# Mutations at a nanobody interface with a DUF2922 protein

The target was a DUF2922 domain-containing protein from Vagococcus salmoninarum, and the sequence used may represent only one domain of it. The binding site spanned several strands, their adjoining loops and the target's C-terminal tail. The binder was a 125-residue nanobody (VHH).

Target sequence: MGTYSYKIIAMLTDGQEVSFNLESNEEIEEVTEFYRKQLAEGALSVVGSSECFVFPTDKIINLAIRNINSCRRRWGC

Starting nanobody: QVQLVESGGGSVQAGGSLRLSCAASGSTSSIYSIGWFRQAPGKEREGVAALRTSDGRTYYADSVKGRFTVSLDNAKNTVYLQMNSLKPEDTALYYCAAEAWIRISRGPSDEIDYWGQGTQVTVSA

All structures and binding outcomes described here were predicted by computer, and none was measured. Residues are numbered sequentially along each chain, without an antibody numbering scheme.

In the starting model, the binder's CDR3 paired with a target strand, with the backbones of binder W101, R103 and S105 hydrogen-bonded to those of target N21, S19 and E17. Binder I102 and I104 rested on neighboring hydrophobic residues. Target W75, in the tail, lay among binder F37, A50, Y59, A97 and I112. Each mutant was made from and compared with the parent, the best design up to that point.

## CDR1 and the CDR3 strand

S29E, in CDR1, was predicted to be beneficial. The serine had only grazed target S49, whereas the glutamate formed a hydrogen bond with target S50. The longer side chain probably brought an acceptor within reach of this polar loop. This mutant became the parent.

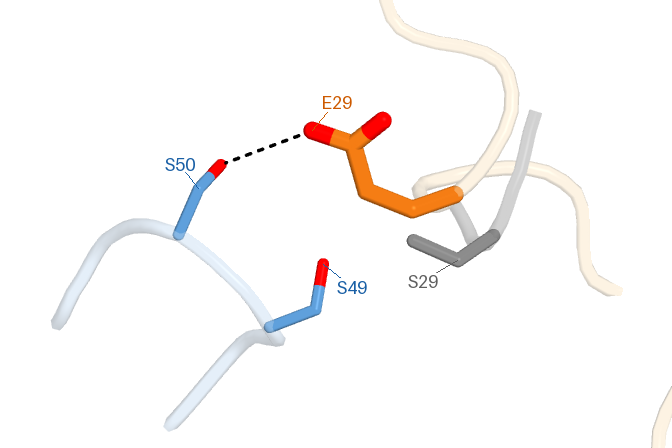
S29E beside target S49 and S50, with the old side chain in gray, the new one in orange and target residues in blue. Dashes in these pictures mark polar contacts in a single prediction; the discussion ignores those that don't recur across predictions.

Y32K, also in CDR1, was predicted to be strongly deleterious and was discarded. The tyrosine had rested against target N21 and E23 and hydrogen-bonded to E23. Lysine might have complemented that glutamate's charge, but the mutant could not be placed reliably on the target. A flexible, charged chain was presumably a poor substitute for a rigid ring with a hydroxyl at its tip.

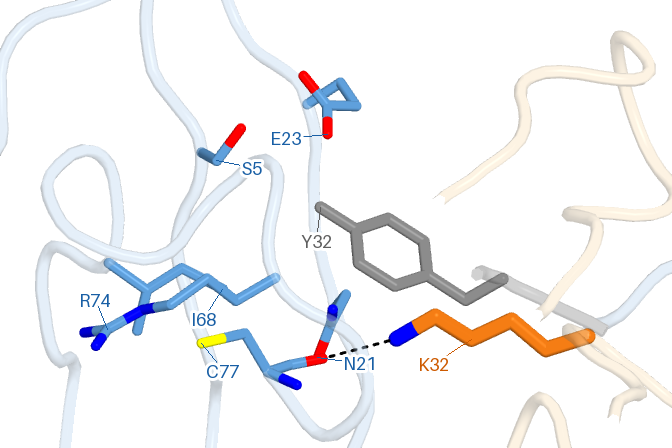
Y32K with target S5, N21, E23, I68, R74 and C77.

With I104L in CDR3, computed binding went down. Isoleucine had contacted target Q16, V18 and F53, while leucine kept Q16 and V18 but lost F53. Binder Y32 gained a contact with target I68. Since the two side chains are isomers, the position of the branch probably mattered for fitting this hydrophobic patch. I104 was retained.

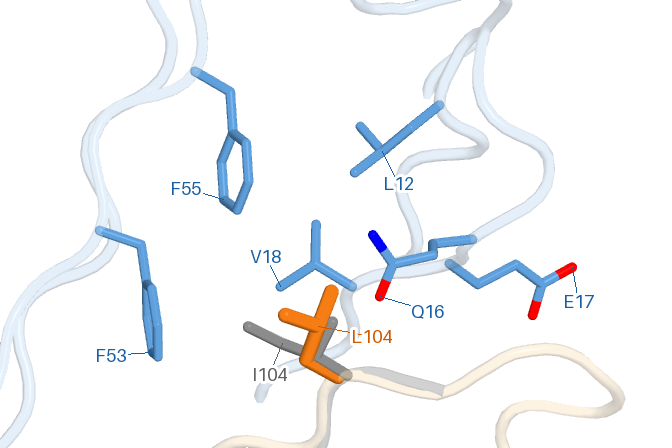
I104L with target L12, Q16, E17, V18, F53 and F55.

The combination of L51I in CDR2 and R103H in CDR3 gave a poorer predicted binder and was dropped. L51 had just brushed target W75, and isoleucine made no persistent contact. Histidine preserved the backbone pairing of position 103 with target S19, and binder G107 gained a backbone bond to target G15. However, binder R52 lost its salt bridge and packing with target E23. The decline could not be assigned to either mutation alone.

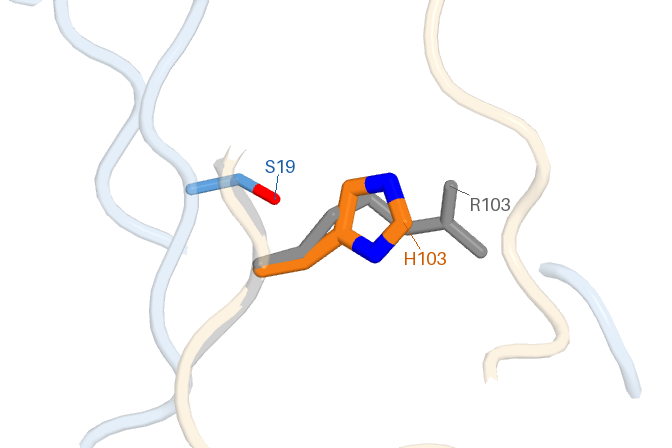
R103H beside target S19.

G107V, in CDR3, was predicted to be neutral, and the parent was kept. Glycine had made only glancing contact with target G15 and E17, and valine had no consistent partner. The position appeared to have room for a side chain without making use of it.

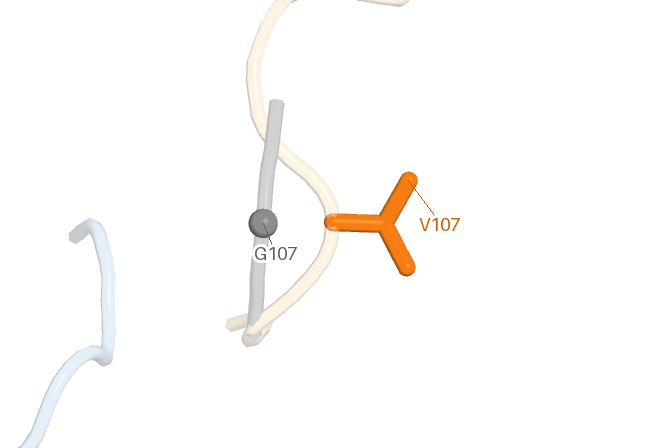
G107V, with no target residue close enough to be drawn.

I104L together with S105T, both in CDR3, was expected to reduce affinity and was not kept. Leucine again failed to reach target F53, while threonine maintained the backbone bond to target E17. Because I104L had already been deleterious alone, the result said little about threonine beyond its failure to rescue the leucine.

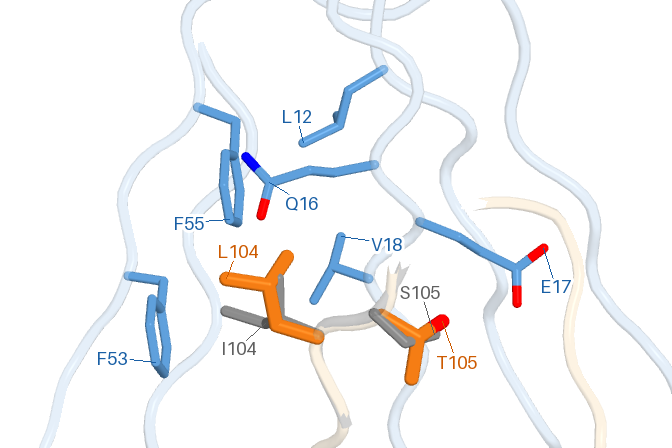
I104L and S105T with target L12, Q16, E17, V18, F53 and F55.

## The tail-binding surface and nearby CDR3 positions

Computed binding fell sharply when L51N in CDR2 was combined with A97V in CDR3. In the parent, A97 had sat against target W75 and L51 had touched it lightly, but the mutant yielded no dependable model of the complex. Valine may have crowded the tryptophan, or the polar asparagine may have unsettled the binder's fold. These explanations could not be separated, and both mutations were discarded.

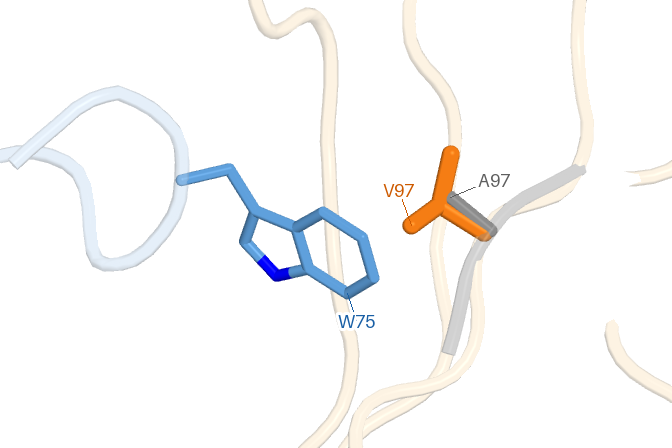
A97V near target W75, with the mutant laid onto the parent's pose.

S33I, in CDR1, was expected to enhance affinity. Serine had contacted target W75 alone, whereas isoleucine lay against both W75 and R72. A larger nonpolar side chain plausibly suited the indole ring and the aliphatic stem of the arginine. Binder F37 also gained contact with target R74, and binder S54 formed a hydrogen bond to target E23. The mutant was favored even though binder W101 lost contact with target E23 and binder R52 came near the like-charged target R72. It became the parent, carrying S29E and S33I.

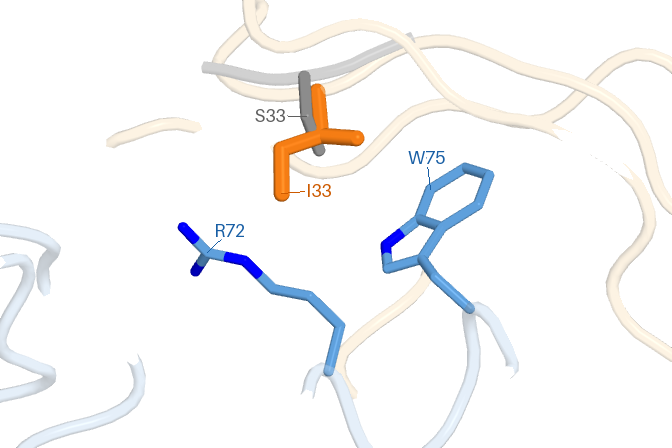
S33I with target R72 and W75.

S109A, in CDR3, left computed binding essentially unchanged and was not adopted. Both residues hydrogen-bonded to target E17 through their backbone, which suggested that the serine hydroxyl was dispensable.

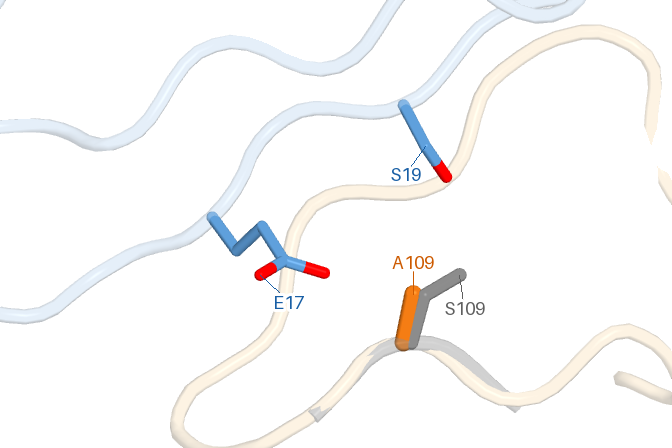
S109A with target E17 and S19.

I104F, in CDR3, was expected to hurt binding. Phenylalanine kept the contacts with target V18 and F53 and extended to F55. Salt bridges also appeared from binder E99, R106 and E111 to target R72, D14 and K7, respectively. Meanwhile, binder R52 lost its packing against target E23 and moved away from target R72, and binder Y59 lost a hydrogen bond to R72. The bulky ring may have shifted the binder's seating enough to outweigh the added contacts. The parent was unchanged.

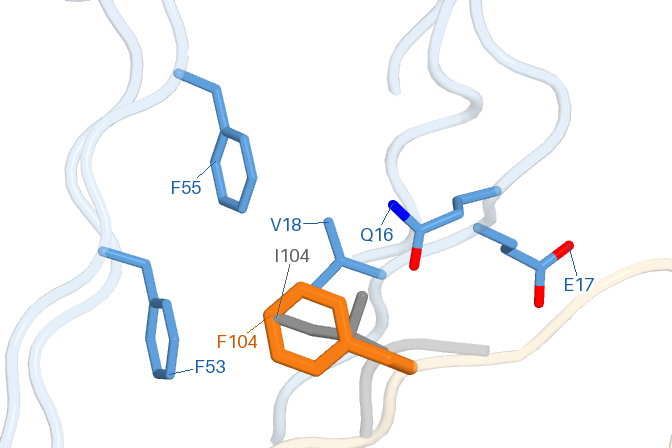
I104F with target Q16, E17, V18, F53 and F55.

G35L, in CDR1, produced a poorer predicted binder and was set aside. Leucine had only marginal contact with target W75, as glycine had. Binder I33, however, lost its contact with W75, and the bond between binder Y59 and target R72 disappeared. Glycine may have left space that the tail needed in order to settle against the binder.

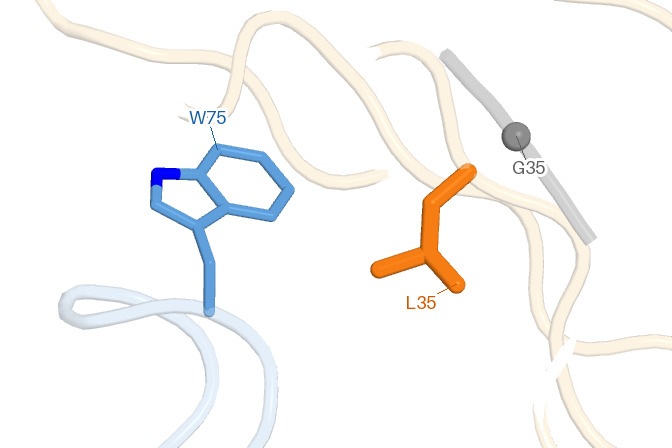
G35L beside target W75.

## The paired strand and the region around target E23

S105L, in CDR3, was predicted to be highly deleterious and was rejected. The backbone bond to target E17 survived, so the local contacts did not explain the size of the drop. The losses lay farther away: binder R52 no longer lay against target E23, binder Y59 lost its bond to target R72, and binder D110 lost a salt bridge with target R74. A large nonpolar group at this position may have disturbed the arrangement of CDR3.

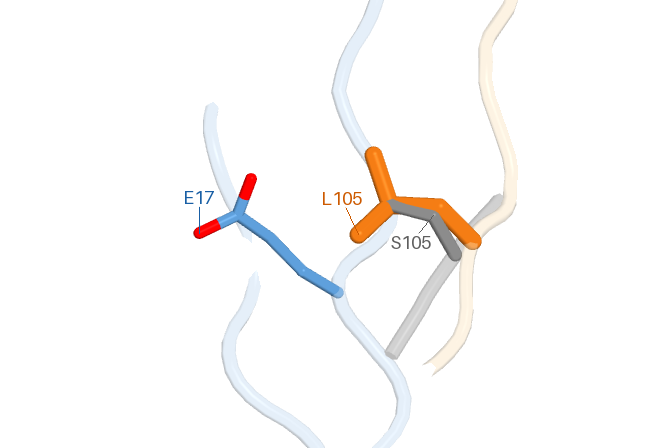
S105L beside target E17.

With Y32F in CDR1, computed binding dropped steeply. In this parent, tyrosine contacted target N21 and E23 and hydrogen-bonded to target E23 and R72. Phenylalanine lay against N21 and R72 but could form neither bond. The packing of binder R52 against target E23 and the bond from binder Y59 to target R72 were also lost. As the mutation removed only the hydroxyl, that group appeared central to this polar network, and Y32 was kept.

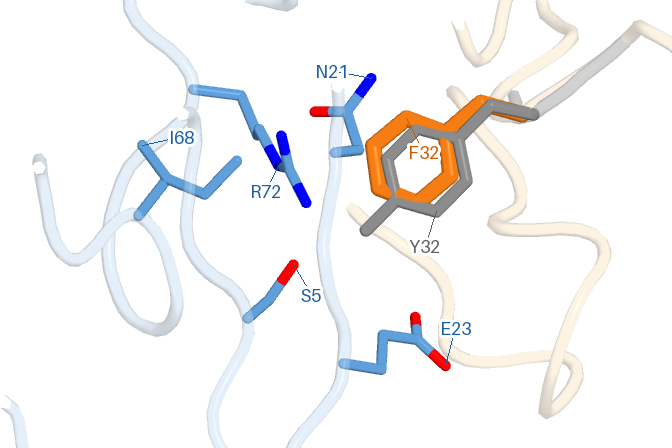
Y32F with target S5, N21, E23, I68 and R72.

A50F in CDR2, paired with I104H in CDR3, gave a much poorer predicted binder and was not carried forward. Phenylalanine contacted target W75, as alanine had, while histidine kept target F53 but lost V18. Binder E99 gained a salt bridge with target R72 and binder W101 regained target E23, but the R52 packing and Y59 bond were again lost. Crowding near the tryptophan and a polar ring on the hydrophobic patch were both plausible causes, and neither was tested alone.

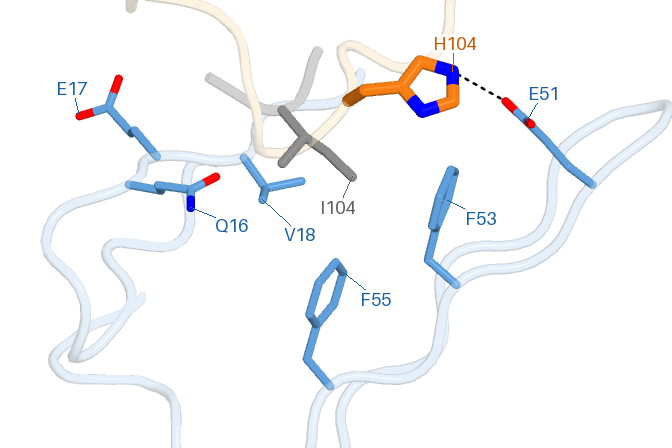
I104H with target Q16, E17, V18, E51, F53 and F55.

R52K, in CDR2, was predicted to be neutral, so arginine remained. Lysine preserved the hydrogen bond to target S5 and the salt bridge with target E23. It gave up the packing against E23 but avoided the close approach to target R72. Around target E23, binder W101 regained contact, binder S54 lost its hydrogen bond and the like-charged binder D55 drew near. Either basic residue seemed able to fill this role.

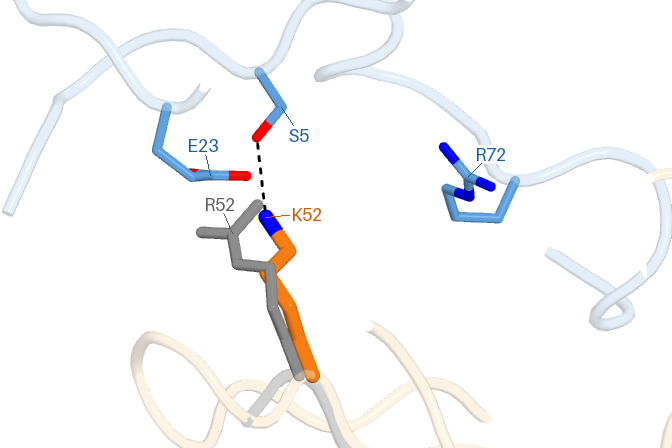
R52K with target S5, E23 and R72.

## Positions facing the tail and the target strands

I33V, in CDR1, made no appreciable difference to computed binding and was not adopted. The shorter valine retained target W75 but no longer reached R72. This suggested that the earlier gain from isoleucine owed more to nonpolar contact with the tryptophan than to contact with the arginine.

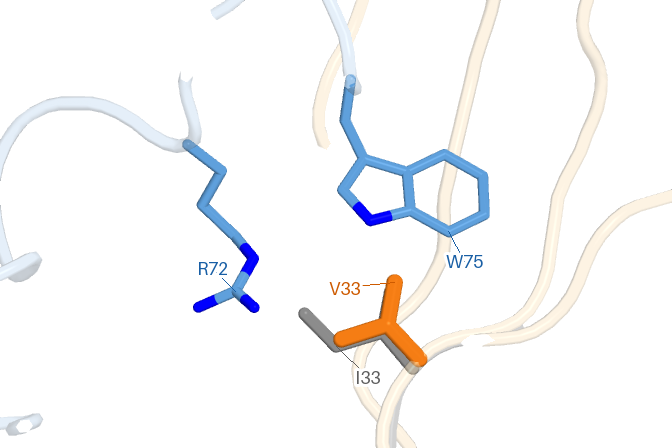
I33V with target R72 and W75.

S105N, in CDR3, was expected to reduce affinity, and serine was retained. The backbone bond to target E17 was intact, and no change in contacts accounted for the result. With both polar asparagine and nonpolar leucine disfavored, the small size of serine may have been what suited this position.

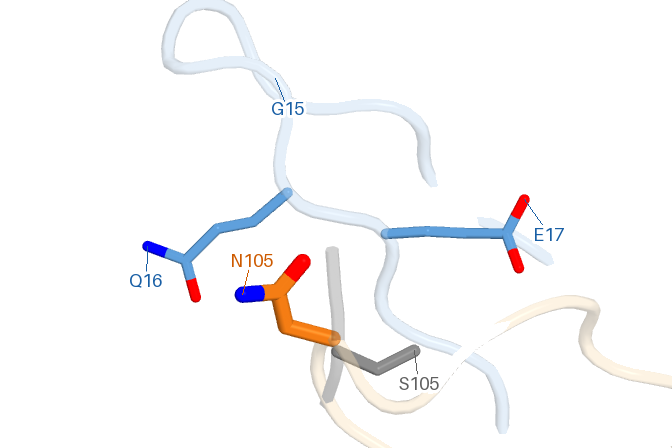
S105N with target G15, Q16 and E17.

I102L combined with R103G, both in CDR3, was predicted to be deleterious and was discarded. Leucine kept target F20 and F53 but lost V46, while glycine maintained the backbone pairing with target S19. Hydrogen bonds formed from binder E99 to target N21 and from binder G107 to target G15. However, binder W101 lost a backbone hydrogen bond to target N21, and binder R52 lost its packing against target E23. Looser hydrophobic contact or a more flexible strand could have been responsible.

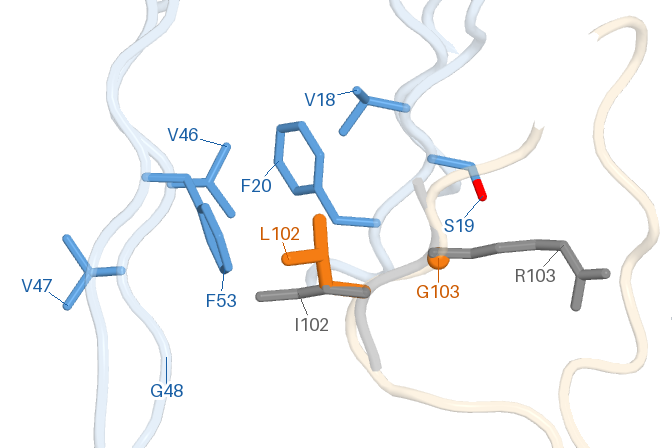
I102L and R103G with target V18, S19, F20, V46, V47, G48 and F53.

I33L in CDR1, together with G107I in CDR3, gave a better predicted binder. Leucine contacted target R72 and W75, as isoleucine had. The new isoleucine at 107 made no lasting target contact in place of glycine's faint ones, although binder I104 gained contact with target Q16. A better fit against the tail or a stiffer CDR3 might have helped, but the contacts did not establish a cause and neither mutation was isolated. Both were carried forward.

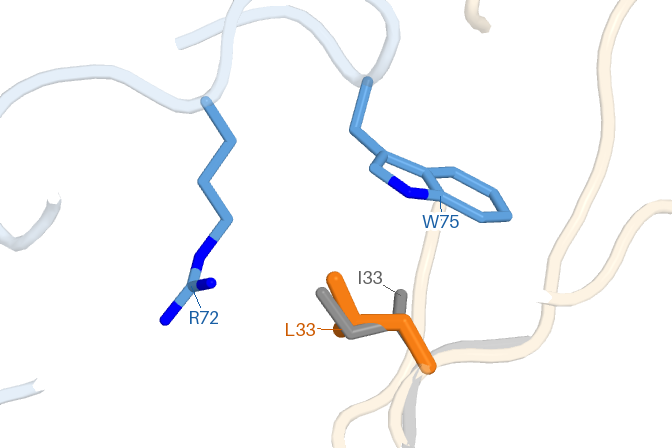
I33L with target R72 and W75.

## The complex as a whole

The best design differed from the start by S29E, S33L and G107I. It was a far better predicted binder, and its interface was modelled with confidence. The bond from binder E29 to target S50 was not among its contacts, so the lasting role of that glutamate was uncertain.

Final nanobody: QVQLVESGGGSVQAGGSLRLSCAASGSTESIYLIGWFRQAPGKEREGVAALRTSDGRTYYADSVKGRFTVSLDNAKNTVYLQMNSLKPEDTALYYCAAEAWIRISRIPSDEIDYWGQGTQVTVSA

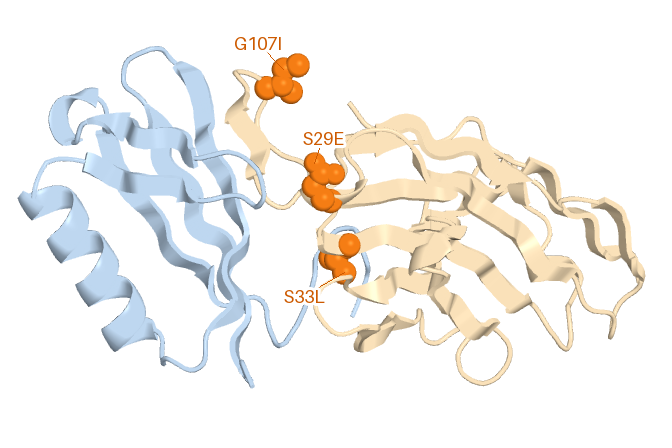
The final complex, with the target in pale blue, the binder in pale orange and side chains that differ from the start as orange spheres.

The predictions favored a CDR3 that paired its backbone with target E17, S19 and N21 and placed isoleucines on the adjacent hydrophobic surface. Binder I102 covered target F20, V46 and F53, while I104 covered target V18 and F53. Leucine and phenylalanine were disfavored at 104, and serine was preferred to leucine or asparagine at 105. Binder positions 107 and 109 tolerated the substitutions tried.

At the target's tail, the models favored an aliphatic side chain at binder position 33 against W75, with small residues retained at 35, 50 and 97, although the last two were only changed in double mutants. Binder D110 offered a complementary charge to target R74. Near target E23 and R72, the predictions called for tyrosine at binder position 32 and accepted arginine or lysine at 52. The changes they most clearly argued against were removing the Y32 hydroxyl, reshaping I104 and adding bulk at 35 or 105.